# Interface mutations in an antibody Fv designed against a DUF1036 protein

## The starting interface

The starting design was an antibody Fv modelled against strands and loops of a DUF1036 domain-containing protein from Brevibacillus laterosporus. All structures and changes in binding described here were computed, not measured.

Target sequence: MSIVFGNNTSRTVFACFSLFDPNCNGWNKFGWWTFEPGRRRVIKEGDTRGLRFFFYAEDAFGNVWNGDLRTTVPQVSFYMCWQDGCPPPCREIGFRQVDTDNSPVFIFDIGSAH

Starting design, numbered sequentially along each chain: VH: QVQLQESGPGLVAPSQSLSITCTVSGFSLTSFAINWVRQPPGKGLEWLGMIRDSGSTYYNSALKSRLSISKDNSKSQVFLKMNSLHTDDTARYYCARQAAFVIVYWGQGTTLTVSS VL: DIVLTQSPASLSASVGETVTITCRASGNIDKYLAWYQQKQGKSPQLLVYYASILADGVPSRFSGSGSGTQYSLKINSLQPEDFGSYYCQHSYTLPYTFGGGTKLEIK

This is the structural model for those sequences.
């Protein structure tokens, strides 16, 4: 079983994610993953506990895909558990919740703002 | 349309203070970081500092003791202040918008001359 | 602080030639490197970000590459409008820094 995140916009997108992670005894945060236009990447394989995930995405030109769950993340590539302290420099982002279904492969694509 | 425009005093005497205003339009300062960059005549670009959407500030290590960046989100203005000016501070001063980790949109810059 | 060293500092080339400008970082910057073009009297303009992604509207004759501490900007089939100064800049950690610049003159 897997969760697949895709970029269906015309620009490269940089994204962060939060997934349930047994190694964190809770939720992780990781990013900044690069998604060229049309690129899809598997963000979770195997254990599908937790029927939801969170994402934040942006491009270099001011387009943002966000939500209301505020958290602090490093400005460059990272992996951390939710409760870990953020090594500076850090920035605040808003995660958006996505509810998955019981499909063996769940695909979520972000679309163009225009 | 994203726009940034710097305004400053033009000419300032040594030992005095600089205040430059960056006025922005087409976006909110609550959503993007603003960077300050200067360029002495005939020389390269020098990063001075930034203010994030959150209001957190970061500065060039060599200039940190003399710099202050602030903003007024409701007026769409970012302020660069520099104390104890030297003639070496003569330069064109730019503000620029950052999205993600990328500086894309630049103002036209304003020239500061530090002279007696 | 991470220091970016550009070479060459200046360069003369003819229209139609291919040129390469290099940028070496004093520590890993993990592709968080941008290239800017600046024409005399104008503001810098983004050419490349994340080492290799062309900014909107940049001609395909420009390309960026590199990883770790070693990065390059390549201009194929040089055109008259390409003369000016070129700067690399990293955004891997704070403070951000620029390279010293490369002045490209057309013969």
């Amino acid at each position: 079983m897997s969760i697949v995140f895709g970029n269906n916009t015309s620009r490269t997108v940089f994204a962060c994610f939060s997934l349930f992670d047994p190694n964190c005894n809770g939720w992780n945060k990781f990013g900044w993953w690069t998604f060229e236009p049309g690129r899809r990447r598997v963000i979770k394989e195997g254990d599908t506990r937790g029927l939801r995930f969170f994402f934040y995405a942006e491009d270099a030109f001011g387009n943002v895909w966000n939500g209301d769950l505020r958290t602090t993340v490093p400005q460059v590539s990272f992996y951390m558990c939710w409760q870990d302290g953020c090594p500076p420099p850090c920035r605040e982002i808003g995660f958006r919740q996505v509810d998955t279904d019981n499909s063996p492969v769940f695909i979520f694509d972000i679309g163009s703002a225009h | 349309q994203v726009q940034l425009q710097e305004s400053g005093p033009g000419l300032v005497a040594p030992s005095q203070s600089l205040s430059i205003t960056c006025t922005v339009s087409g976006f909110s300062l609550t959503s993007f970081a603003i960077n300050w960059v200067r360029q002495p005549p005939g020389k390269g670009l020098e990063w001075l500092g930034m203010i994030r959407d959150s209001g957190s500030t970061y500065y060039n290590s060599a200039l940190k003791s003399r710099l202050s960046i602030s903003k007024d989100n409701s007026k769409s203005q970012v302020f660069l202040k520099m104390n104890s000016l030297h003639t070496d501070d003569t330069a064109r001063y730019y503000c620029a918008r950052q999205a993600a980790f990328v500086i894309v949109y630049w103002g036209q810059g304003t020239t500061l001359t530090v002279s007696s | 602080d991470i220091v970016l060293t550009q070479s060459p500092a200046s360069l003369s080339a003819s229209v139609g030639e291919t040129v390469t400008i290099t940028c070496r970082a004093s520590g890993n910057i993990d592709k968080y490197l941008a290239w800017y073009q600046q024409k005399q009297g104008k503001s810098p303009q983004l050419l490349v970000y994340y080492a290799s992604i062309l900014a909107d509207g940049v001609p395909s004759r420009f390309s960026g590459s590199g990883s770790g501490t070693q990065y390059s900007l390549k201009i194929n089939s040089l055109q008259p409008e390409d003369f000016g100064s070129y700067y690399c800049q990293h955004s891997y950690t704070l403070p951000y820094t620029f390279g010293g610049g490369t002045k490209l003159e057309i013969k």

Target F14, A60 and F61 formed a hydrophobic patch, covered by heavy A99, F101, V102 and V104 and by light Y49 and Y50. At its edge, heavy R97 hydrogen-bonded to the backbone of target F61, and light D56 formed a salt bridge with target R11. Light Y32, Y92 and Y96 engaged the target's Q75–S77 loop. Light L94 rested on target P89, and heavy R52 lay near target R91.

Each candidate was built from, and compared with, the best design so far, termed the reference.

## The light chain at the target's loops and strands

Light Y32F/T93S was predicted to be severely damaging. Light Y32, in CDR-L1, had rested on target V76 and hydrogen-bonded to the side chain and backbone of target S77, whereas light T93 only grazed target P89. The candidate could not be placed reliably on the target. Loss of the tyrosine hydroxyl was a plausible cause, although this pair did not separate the mutations.

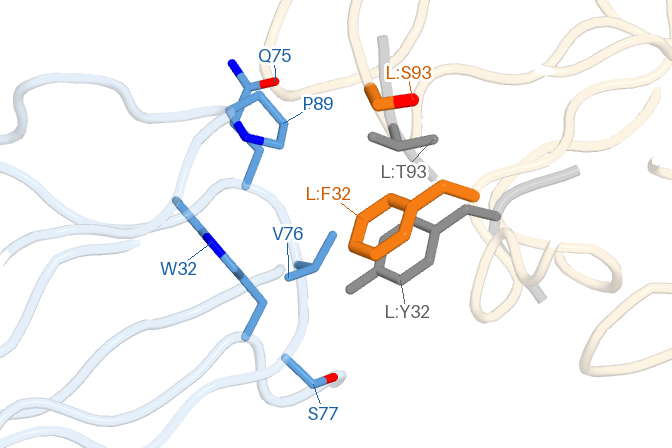
Light Y32F/T93S near target V76, S77 and P89, with old side chains in gray, new ones in orange and target residues in blue. The close-ups each come from a single predicted structure, whose polar contacts are dashed; the description keeps to bonds found in a majority of the models.

With light L94V, the modelled interface improved. The shorter CDR-L3 side chain still lay against target P89, heavy Y58 joined it there, and the backbone of light S91 gained a hydrogen bond to target Q75. Valine may have let its neighbours settle closer while preserving a nonpolar contact with the proline. This candidate became the reference.

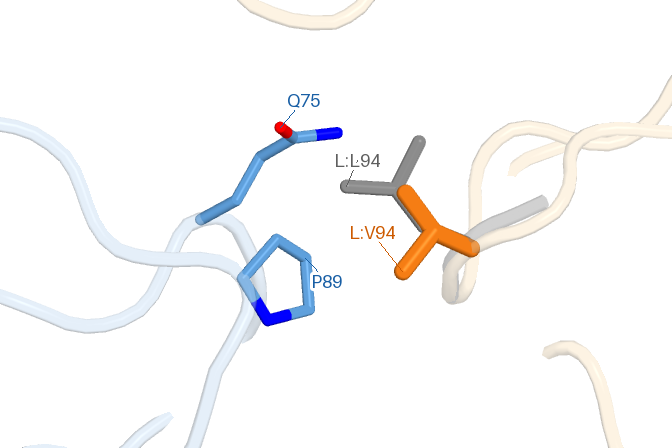
Light L94V with target Q75 and P89.

Light Y32S/Y49K came out far behind in the prediction, and no dependable binding geometry emerged. Serine was probably too short to reproduce the contacts of light Y32 with target V76 and S77. Lysine put a charge where the ring of light Y49, a framework residue, had covered target F14, A60 and F61. Either change could have been responsible.

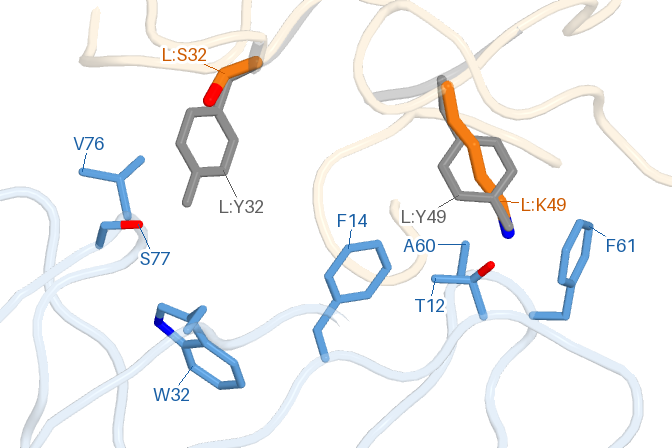
Light Y32S/Y49K laid onto the reference pose, with target F14, A60, F61, V76 and S77.

Light Y50V/Y96E was computed to be unfavorable. In CDR-L2, valine kept the tyrosine's contact with target F14 but no longer reached target T34. In CDR-L3, glutamate preserved the hydrogen bond to target Q75 while adding a charge. Heavy A100 gained contacts with target F14 and E58, and heavy F101 with target W32, but heavy V102 left target A60 and light Y49 left target F61. Poorer coverage of those last residues may have outweighed the gains.

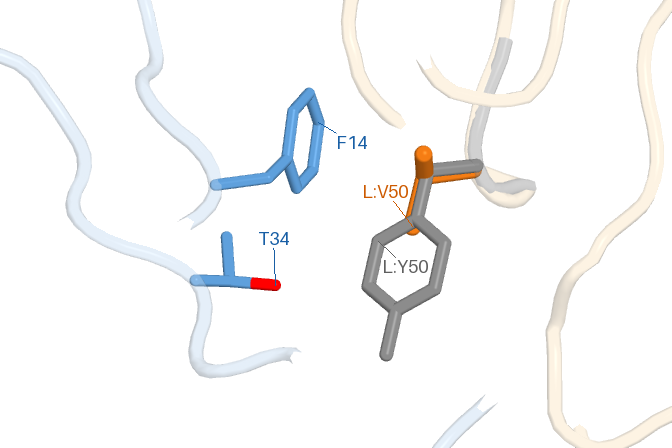
Light Y50V with target F14 and T34.

Light Y32L alone was predicted to be highly harmful, leaving the position of the Fv uncertain. Leucine could in principle pack against target V76, but it had neither the tyrosine's ring nor a hydroxyl to offer target S77. Phenylalanine and serine had also appeared in poorly performing candidates, suggesting that this site needed a hydroxyl held at the reach of an aromatic ring.

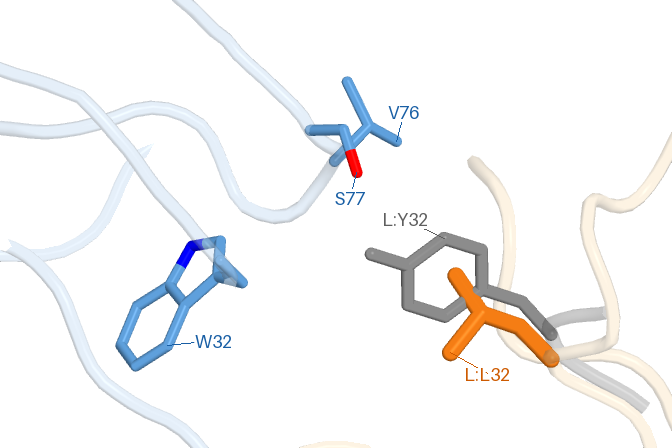
Light Y32L with target W32, V76 and S77.

Light D56E was predicted to be tolerated, with no clear gain, and was not carried forward. The longer CDR-L2 side chain kept the salt bridge to target R11 but gave up contact with target F61. Retaining the charge pair was apparently sufficient.

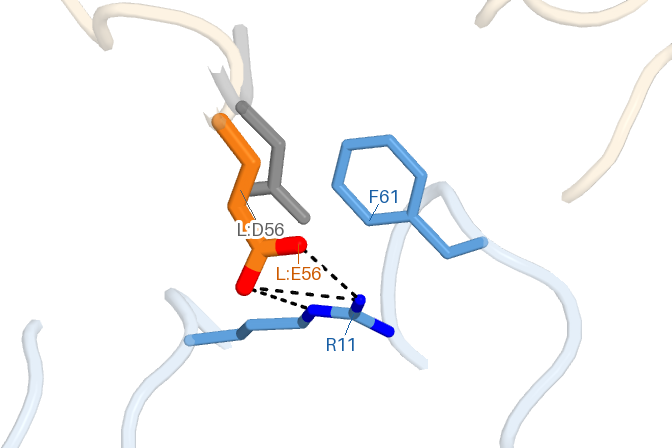
Light D56E with target R11 and F61.

## The heavy-chain loops and their light-chain neighbours

The modelled interface deteriorated sharply with heavy F101V and light I53H. Heavy F101, in CDR-H3, had lain against target F14, and light I53 against target T12. The mutations removed a ring from the first site and made the second more polar, but without a reliable model of the complex the contacts could not explain the result.

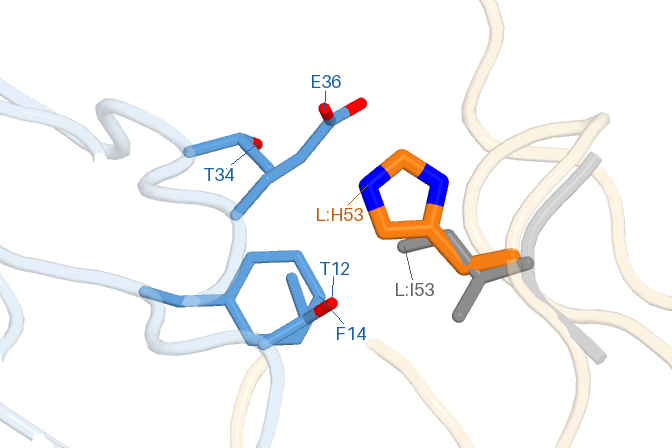
Light I53H with target T12, F14 and T34.

Heavy R52K with light D30N came out behind in the prediction. In the reference, heavy R52 of CDR-H2 hydrogen-bonded to target Q75 and lay against target R91 despite their like charges. Lysine kept only the hydrogen bond, while light N30 lacked the aspartate's marginal contact with target S77. Light Y49 also left target F61, and light S91 lost its bond to target Q75. These losses may have added up, but neither mutation was isolated.

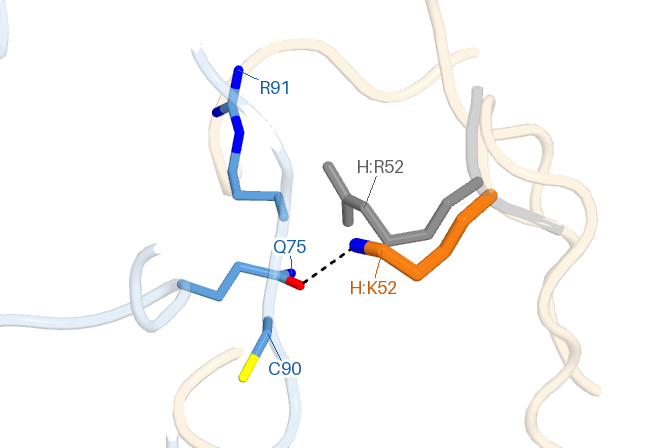
Heavy R52K with target Q75, C90 and R91.

Heavy F101G with light Y50Q came out level in the prediction, so the reference stood. Glycine gave up the phenylalanine's contact with target F14, and glutamine touched target F14 but no longer T34. Heavy A100 and light I53 both gained contact with target F14, possibly compensating. Neither aromatic ring was therefore indispensable, and ring loss alone was unlikely to explain the earlier candidates containing heavy F101V or light Y50V.

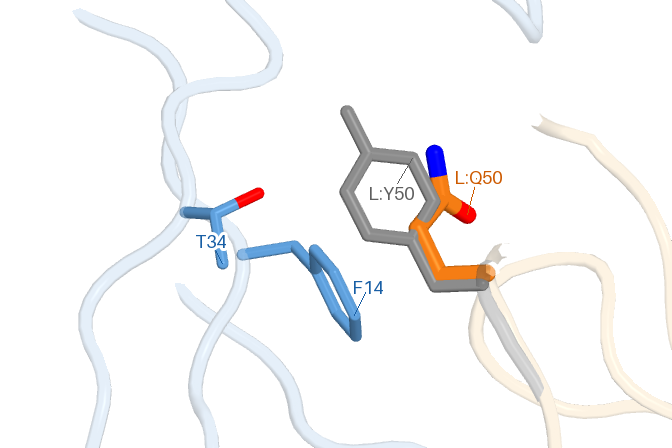
Light Y50Q with target F14 and T34.

Heavy R52Y was predicted to be advantageous. Tyrosine kept the hydrogen bond to target Q75 and the contact with target R91, and it also reached target P89. Nearby, heavy Y58 gained contact with target P88. The likely benefit was that a neutral ring relieved repulsion from the target's arginine and covered the proline without sacrificing the polar contact. Heavy R52Y joined light L94V in the reference.

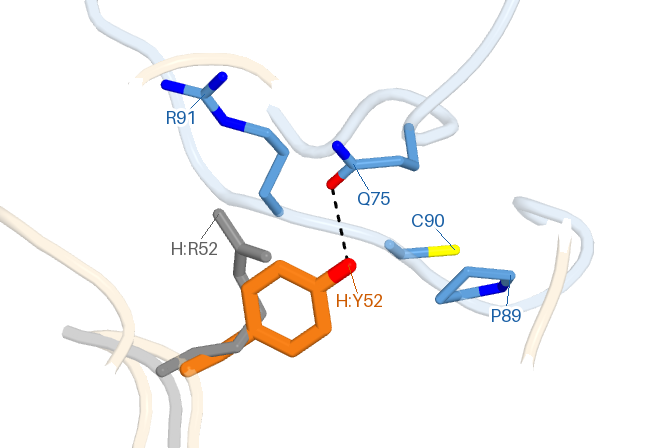
Heavy R52Y with target Q75, P89 and R91.

Heavy Y58I with light D56V was computed to be strongly unfavorable, and no trustworthy pose was obtained. Heavy Y58 had spanned target P88 and P89, which isoleucine might cover less well. Light D56 had touched target F61 and paired with target R11, a salt bridge that valine could not form. Separate parts of the interface may thus have been weakened at once.

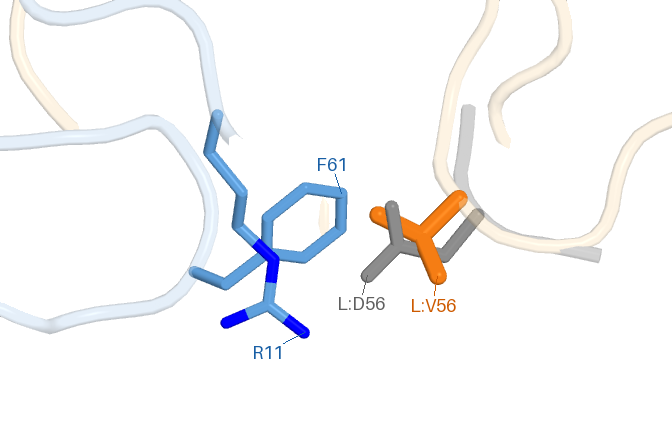
Light D56V with target R11 and F61.

Heavy Y52M/Y105T fell far behind in the prediction. Methionine touched target Q75 and P89 but lost the tyrosine's hydrogen bond and its contact with target R91. Threonine lacked the glancing contact of heavy Y105 with target F61. Although heavy M50 and D53 gained contacts around target P89–E92, heavy R97 lost its bond to the backbone of target F61, and heavy V102 and light Y49 withdrew from target A60 and F61, respectively. Both mutations could have contributed.

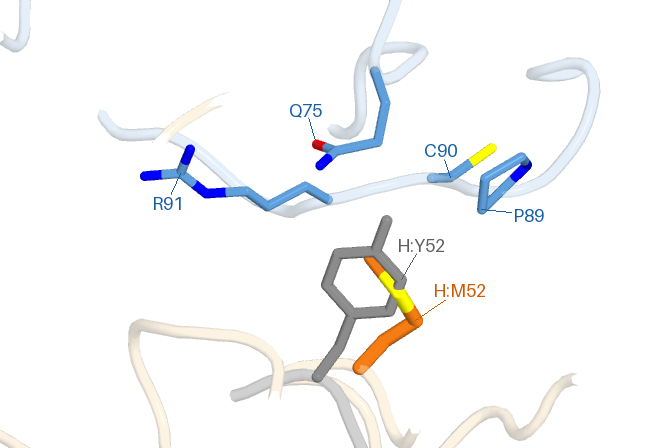
Heavy Y52M with target Q75, P89 and R91.

## CDR-L3, the light framework and the periphery

Light T93S alone was predicted to be harmless but offered no advantage, and the reference was retained. Neither threonine nor serine made a persistent contact with the target. Although the background had changed, this pointed to light Y32F as the damaging part of the first candidate.

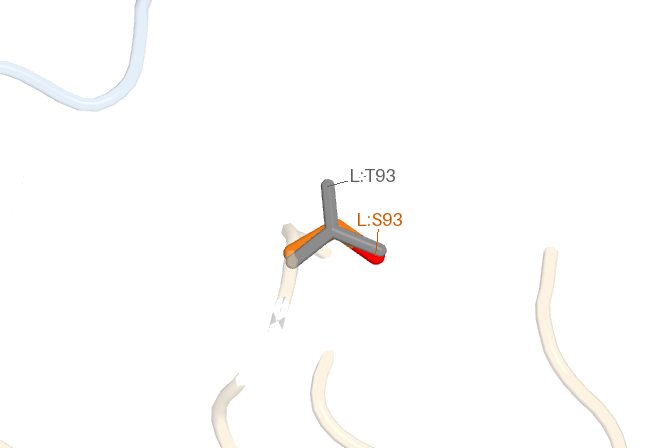
Light T93S, with no target residue close enough to be drawn.

With light Y49M, the modelled interface deteriorated. Methionine still met target F14 and A60 but did not extend to F61. Heavy V104 gained contact with target A60, while light Y50 left target F14 and heavy Y58 left target P88. Hydrophobicity alone seemed insufficient here, perhaps because a broad, rigid ring spanned the patch better than a flexible chain.

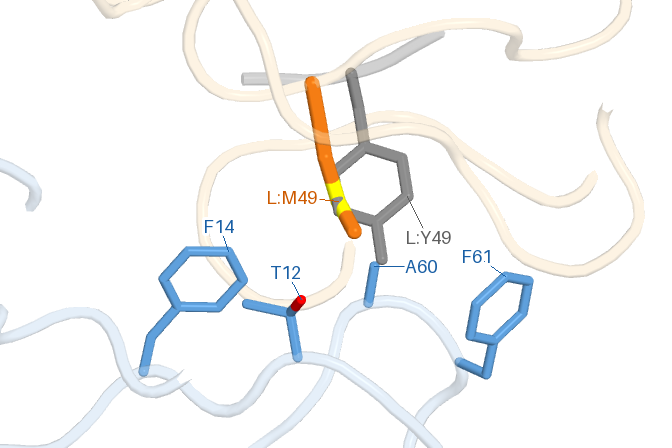
Light Y49M with target F14, A60 and F61.

Light S91I/Y92R was predicted to be harmful. Both positions only brushed target V76 before and after mutation, and isoleucine added a faint contact with target Q75. Elsewhere, light Y49 lost contact with target F61. Added bulk or charge in CDR-L3 may have shifted the Fv, but the local contacts explained little.

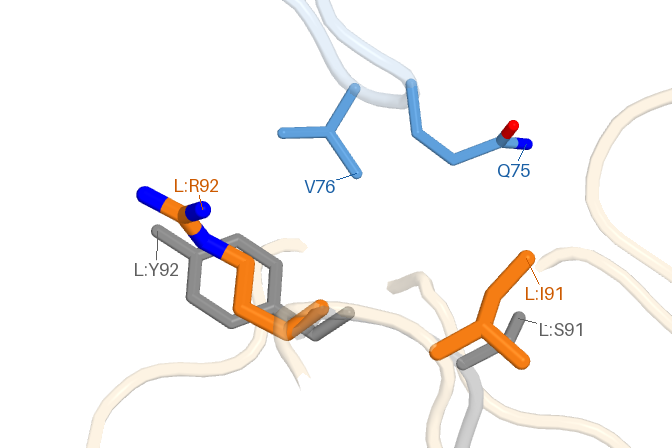
Light S91I/Y92R with target Q75 and V76.

Heavy S56T with light T93S came out ahead in the prediction and became the reference. Neither position contacted the target consistently, before or after, so direct contacts did not account for the gain. Because light T93S alone had been neutral in the same background, the benefit presumably arose from heavy S56T, in CDR-H2, or from the combination.

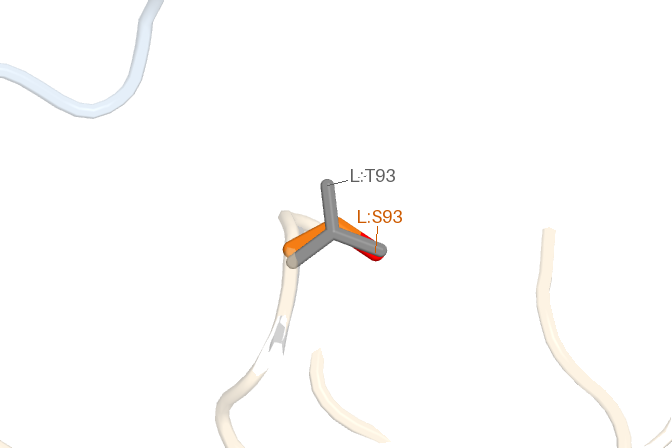
Light T93S in the candidate that also carried heavy S56T, with no target residue near enough to be drawn.

## The complete interface

The best design carried heavy R52Y/S56T and light T93S/L94V. It came out far ahead of the starting design in the prediction, and its interface was modelled with confidence.

Final design: VH: QVQLQESGPGLVAPSQSLSITCTVSGFSLTSFAINWVRQPPGKGLEWLGMIYDSGTTYYNSALKSRLSISKDNSKSQVFLKMNSLHTDDTARYYCARQAAFVIVYWGQGTTLTVSS VL: DIVLTQSPASLSASVGETVTITCRASGNIDKYLAWYQQKQGKSPQLLVYYASILADGVPSRFSGSGSGTQYSLKINSLQPEDFGSYYCQHSYSVPYTFGGGTKLEIK

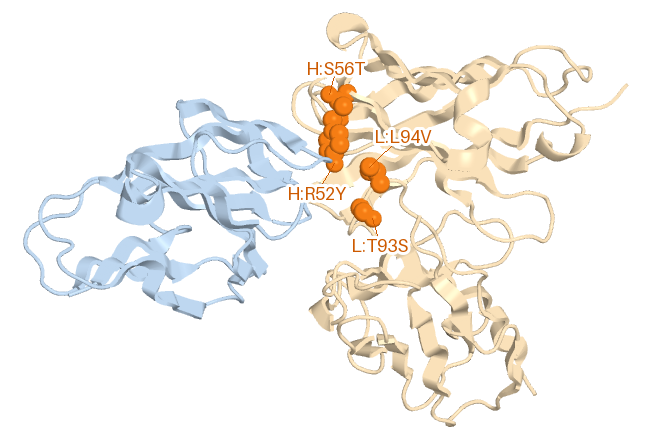
The final complex, with the target in pale blue, the binder in pale orange and side chains that differ from the start as orange spheres.

The predictions favored broad coverage of target F14, A60 and F61 by an aromatic residue at light 49 and nonpolar residues of CDR-H3. Several unfavorable candidates lost the contact between light 49 and target F61, whereas the rings at heavy 101 and light 50 could be replaced together in a candidate whose neighbouring residues covered target F14. Beside this patch, either acidic residue at light 56 suited target R11.

At the target's loops, the predictions favored side chains that combined packing with hydrogen bonding: tyrosine at light 32 for target V76 and S77, and tyrosine at heavy 52 for target Q75 and P89. Compact valine was preferred to leucine at light 94. Tyrosines at heavy 58 and light 96, and threonine at heavy 56, were supported only by paired mutations. On this computed evidence, the choices to avoid were replacing light Y32, removing the ring at light 49, and setting a positive charge opposite target R91.